Editing an antibody Fv against an ArpU family regulator

The target is an ArpU family phage packaging/lysis transcriptional regulator from Enterococcaceae, possibly a single domain of it: MKTKELLLEVDQIETKKKARLVLNQYRRWQRIAGRPAVDIKSPIITDMPKNDSVFNQVEKRVIERVNAEVERDKIIRALAALSLVNRQILYFTYCDIEKRSNLWIGNVIGFSDKNIEKLKSRALLEFAEAYQGGILVVLKK

The starting Fv, numbered sequentially along each chain: VH: QVQLVQSGAELKKPGASVKLSCKASGYDLINYIISWVKQATGQGLEWIGEIDPYLGITYYNEKFKGRATLTADKSTSTAYMELRSLRSEDSAVYFCARWDLFAIEPIWGTGTTVTVSS VL: DIQMTQSPSSLSASVGDRVTITCKASDHILNQLAWYQQKPGQAPRLLISGSSRLHTGVPSRFSGSGTGKDYTLTISSLQPEDFATYYCQQLEKPPRTFGGGTKVEIK

Nothing here is measured in a lab; the structures and the effect of every edit are computed predictions.

Round 1 tries VL L91K in CDR-L3. The edited binder is predicted to hold the target less well than the incumbent, which for now is the starting design. A hydrophobic side chain becomes a positively charged one, but neither version settles into a reliable pose, so contacts cannot explain the drop. VL L91 stays.

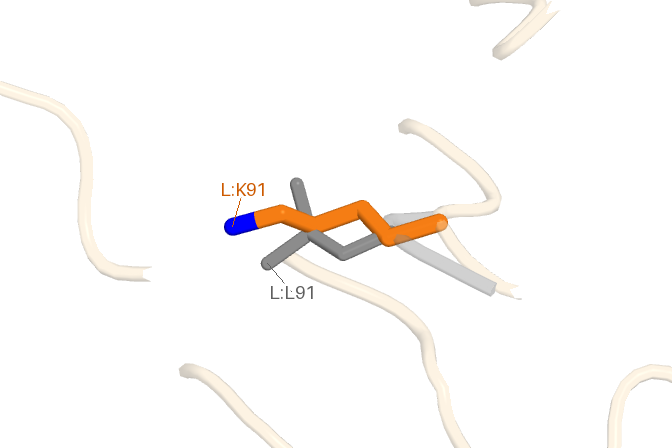
VL L91K, with the old side chain in gray and the new in orange; target residues, blue in these close-ups, are too distant to appear here. The close-ups each come from a single predicted structure, whose polar contacts are dashed; the text goes by what most predictions agree on, which may be fewer bonds.

Round 2 tries VL N31F in CDR-L1. Compared with the incumbent, this variant ranks lower for predicted binding. The edit trades a small hydrogen-bonding amide for an aromatic ring. The placement on the target is uncertain with either, leaving the cause unknown, and VL N31 is kept.

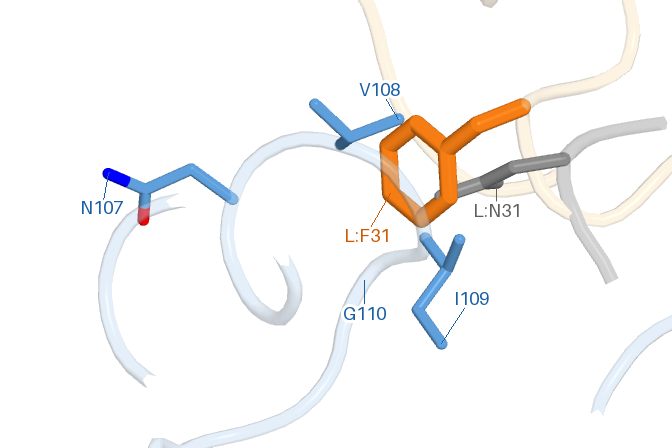
VL N31F with target N107, V108, I109 and G110.

Round 3 tries VH Y54E in CDR-H2. Under this edit, the computed affinity moves downward. Glutamate removes a ring and adds a negative charge, but there is still no dependable pose in which to interpret that. The starting design remains the incumbent.

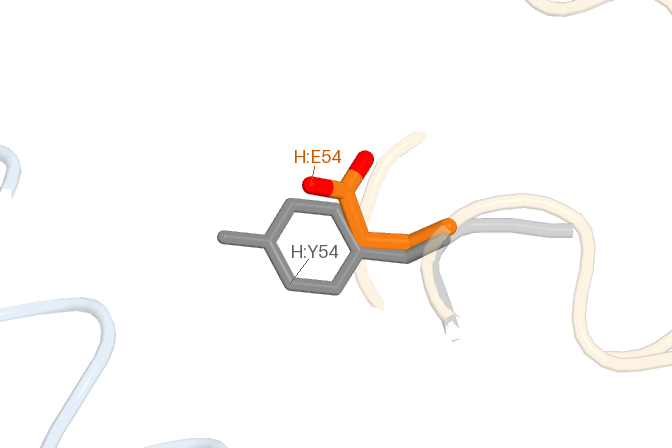
VH Y54E, with the old binder overlaid on the new pose and no target residue near enough to draw.

Round 4 tries VH N31W in CDR-H1. Predicted affinity is improved. Where the asparagine version had no trustworthy pose, the tryptophan now rests against R72 and I76 on a target helix. A broad indole can cover both an isoleucine and the aliphatic stem of an arginine, which plausibly gives the Fv a foothold. This variant becomes the incumbent.

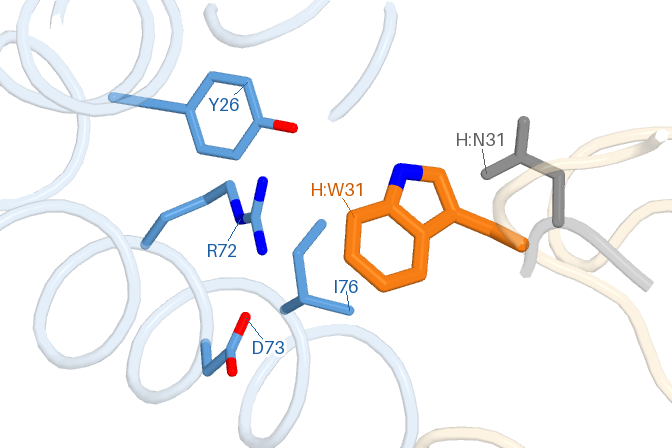
VH N31W with target Y26, R72, D73 and I76, the old binder overlaid on the new pose.

Round 5 tries VH P53I/I57L, both in CDR-H2. The binder bearing this pair is expected to grip the target better than the incumbent. VH position 53 has no consistent target contact as either proline or isoleucine. At VH position 57, isoleucine also had none, whereas leucine just grazes target R77 and A80. Elsewhere, VL R53 loses its packing against target V108.

Such small contact changes do not readily explain the gain. Leucine's different branching may improve its reach, or removing the proline may let the loop adjust, but neither edit is tested alone. Both are carried forward.

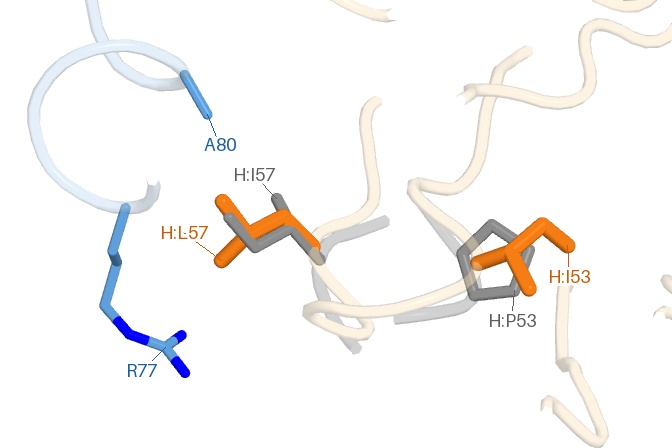
VH P53I/I57L with target R77 and A80.

Round 6 tries VL E92N in CDR-L3. Set against the incumbent, the variant ranks far lower for predicted binding. The glutamate residue lies against target S83 and V85, shares a backbone-to-backbone hydrogen bond with L84, and also hydrogen-bonds to the main chain of L84 and V85. Asparagine keeps only a glancing contact with V85, and VH L101 comes away from target A80.

Target S83 is a loop residue just ahead of a helix, where exposed backbone NH groups generally welcome a carboxylate. A shorter, neutral side chain may fit that spot less securely in this design. VL E92 stays.

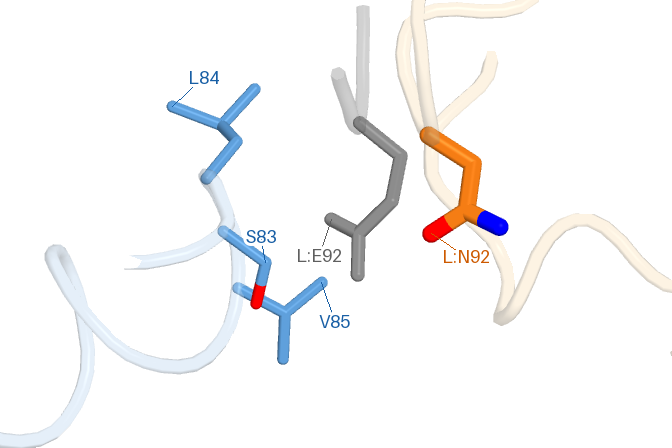
VL E92N with target S83, L84 and V85.

Round 7 tries VH Y54K/L55A in CDR-H2. With these edits, the modelled affinity falls sharply. The tyrosine packs against target D73 and hydrogen-bonds to it. Lysine forms a salt bridge with D73 instead, but also brings its positive charge close to target R72. The leucine covers target I76 and R77, while alanine only brushes R77. VH W31 also loses its contact with target R72, and VL N31 with target F111.

Charge repulsion and lost hydrophobic cover could each contribute, and the round cannot separate them. The new salt bridge is evidently not enough to compensate. Neither edit is kept.

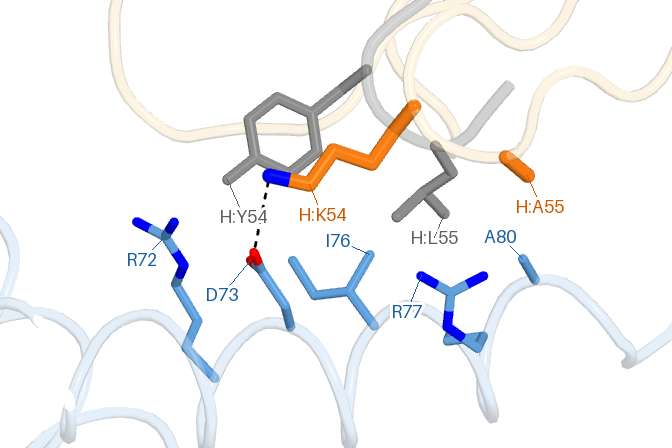
VH Y54K/L55A with target R72, D73, I76, R77 and A80.

Round 8 tries VH W31V in CDR-H1. Predicted affinity is severely compromised. Valine hardly reaches target I76 and gives up R72, both of which the tryptophan covers. VL E92 meanwhile trades packing against target S83 for a hydrogen bond to it. With asparagine and valine both faring worse than tryptophan, VH position 31 appears to need a large surface, and hydrophobicity alone seems insufficient. VH W31 is retained.

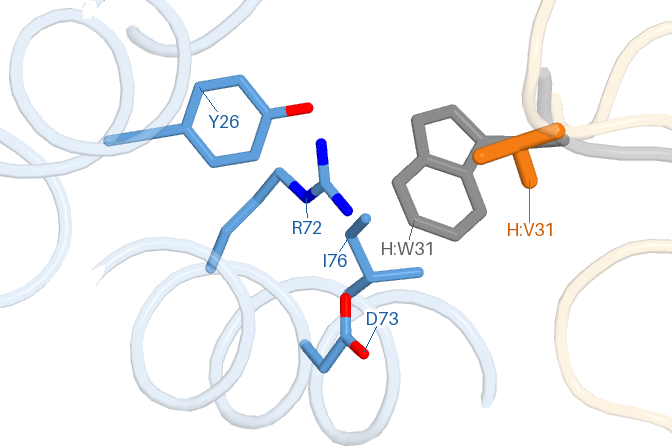
VH W31V with target Y26, R72, D73 and I76.

Round 9 tries VL L30F in CDR-L1. This binder is predicted to stick to the target better than the incumbent. Leucine rests only on target V85; phenylalanine keeps that contact and extends to F111 and L119. The larger ring seems to fill out a hydrophobic patch formed by helix and loop residues. Hydrogen bonds also appear from VL N31 to the backbone of target I109 and from VL E92 to target S83. The variant is the new incumbent.

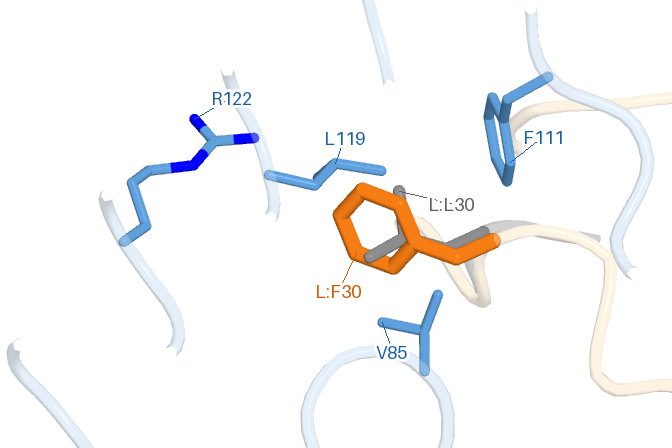
VL L30F with target V85, F111, L119 and R122.

Round 10 tries VL E92N again, now alongside VL F30. Next to the incumbent, it ranks far lower for computed binding. This time asparagine preserves the hydrogen bonds to the backbone of target L84 and V85, but it loses the hydrogen bond to S83 and the packing on S83 and V85. Farther off, VH W31 lets go of target R72, and VH F102 of target I76.

The backbone bonds alone therefore do not secure the result. As in round 6, VH contacts suffer from a VL edit, suggesting that the seating of the whole Fv is affected. The incumbent keeps its glutamate.

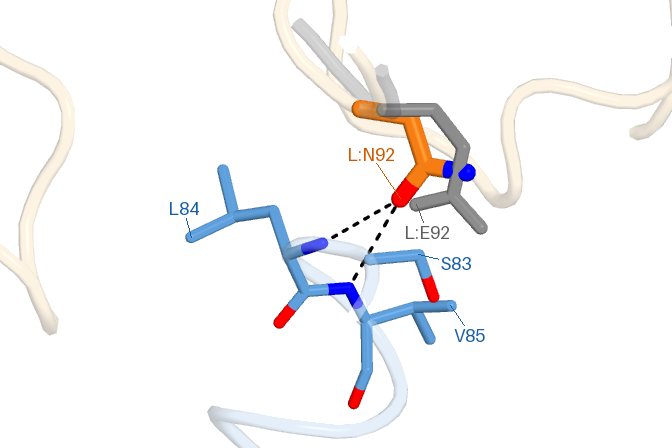
VL E92N with target S83, L84 and V85.

Round 11 tries VH I104P in CDR-H3. Under this edit, the expected affinity rises. Isoleucine and proline both sit against target L84, so the contacts do not account for the difference. Proline restricts the backbone and might hold the loop in a shape suited to binding while preserving a nonpolar contact. VH P104 is carried forward.

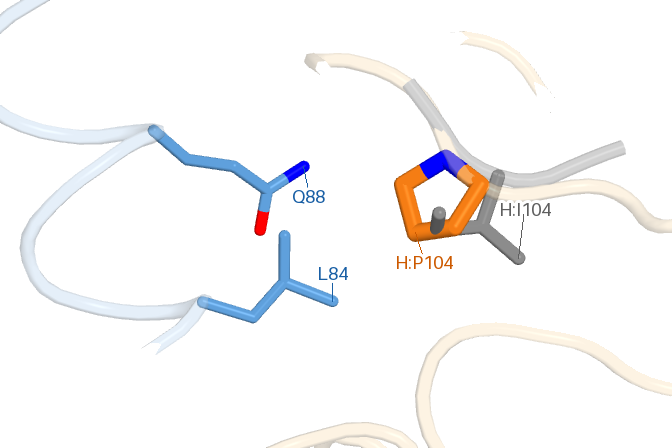
VH I104P with target L84 and Q88.

Round 12 tries VL S51A/E92N, in CDR-L2 and CDR-L3. Predicted affinity is essentially unaltered. VL position 51 makes no lasting target contact as serine or alanine. At VL position 92, asparagine again keeps the bonds to the backbone of target L84 and V85, while giving up the S83 hydrogen bond and the packing on S83 and V85.

The local losses match round 10, yet no contacts are lost elsewhere and the penalty is absent. VH P104, VL A51 or both may make the Fv more tolerant, but their roles are not isolated. The value of VL E92 thus seems to depend on the rest of the binder. With no gain, the incumbent stands.

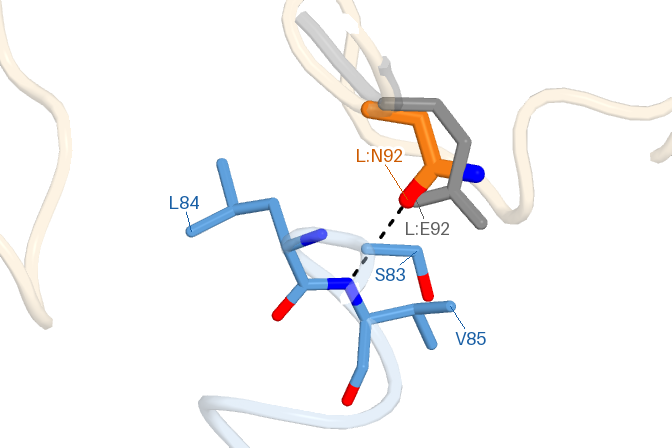
VL E92N with target S83, L84 and V85.

Round 13 tries VH W99D in CDR-H3. The binder carrying it is expected to attach less well than the incumbent. Tryptophan leans on target L84, whereas aspartate finds no stable partner on the target. A small, charged side chain probably leaves that leucine less well covered and offers nothing in return. VH W99 stays.

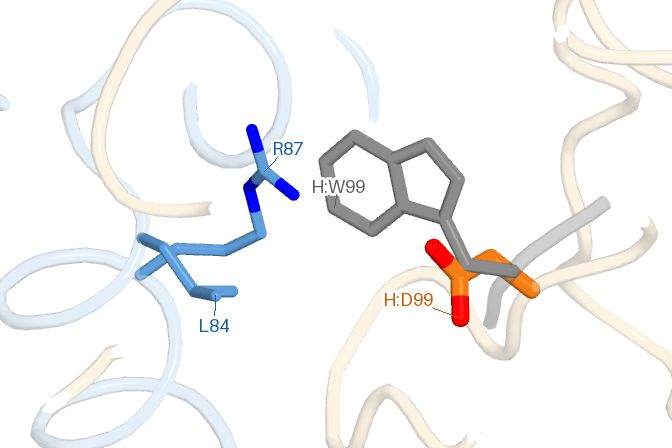
VH W99D with target L84 and R87.

Round 14 tries VH A103I in CDR-H3. Weighed against the incumbent, the variant ranks about equally for predicted binding. Alanine only skims target Q88, while isoleucine packs against target F92. The position has room for a larger hydrophobic group, but the added contact brings no clear benefit, and the edit is not adopted.

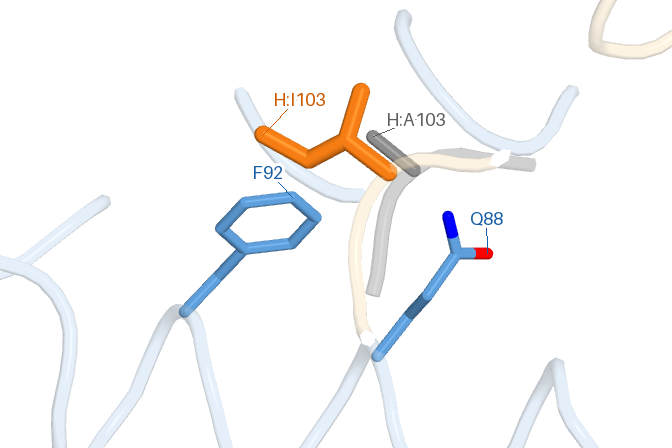
VH A103I with target Q88 and F92.

The best design overall is the incumbent from round 11, carrying VH N31W/P53I/I57L/I104P and VL L30F. It ranks far above the start for predicted binding, and its modelled interface is confident.

Its sequence: VH: QVQLVQSGAELKKPGASVKLSCKASGYDLIWYIISWVKQATGQGLEWIGEIDIYLGLTYYNEKFKGRATLTADKSTSTAYMELRSLRSEDSAVYFCARWDLFAPEPIWGTGTTVTVSS VL: DIQMTQSPSSLSASVGDRVTITCKASDHIFNQLAWYQQKPGQAPRLLISGSSRLHTGVPSRFSGSGTGKDYTLTISSLQPEDFATYYCQQLEKPPRTFGGGTKVEIK

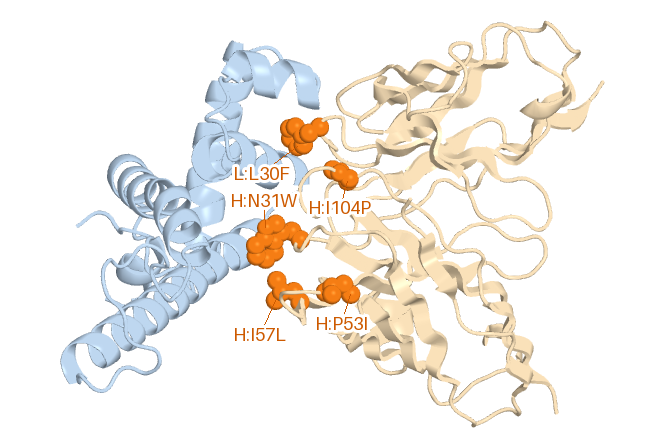
The final complex, with the target in pale blue, the binder in pale orange and the side chains that differ from the start as orange spheres.

Against this target, the predictions favor broad nonpolar cover of a mostly helical surface, supported by well-placed hydrogen bonds. On the target helix running from R72 through A80, they favor a large aromatic at VH 31 over R72 and I76. The best design also has VH Y54 hydrogen-bonding to target R72 and D73, VH L55 on I76 and R77, and VH L57 on R77.

Target L84 is covered by VH W99, VH P104 and VL Q32, with tryptophan preferred to aspartate at VH 99 and proline to isoleucine at VH 104. VH L101 lies on target A80 and R87, and VH F102 on I76, L79, R87 and Y91, their backbones bonding to R87 and Q88 respectively. These last two binder positions are never varied, so their preferences are untested.

In VL, the predictions favor an aromatic ring at position 30 for the target's V85, F111 and L119 patch. A small polar side chain at VL 31 bonds to the backbone of target I109 and G110. Glutamate is the safer choice at VL 92, facing target S83 through V85, although asparagine is tolerated in one background.

The predictions argue against shrinking VH W31, replacing VH W99 with a small acid, or combining a lysine at VH 54, beside target R72, with a trimmed VH 55. Extra bulk at VH 103 is accommodated but earns no predicted gain.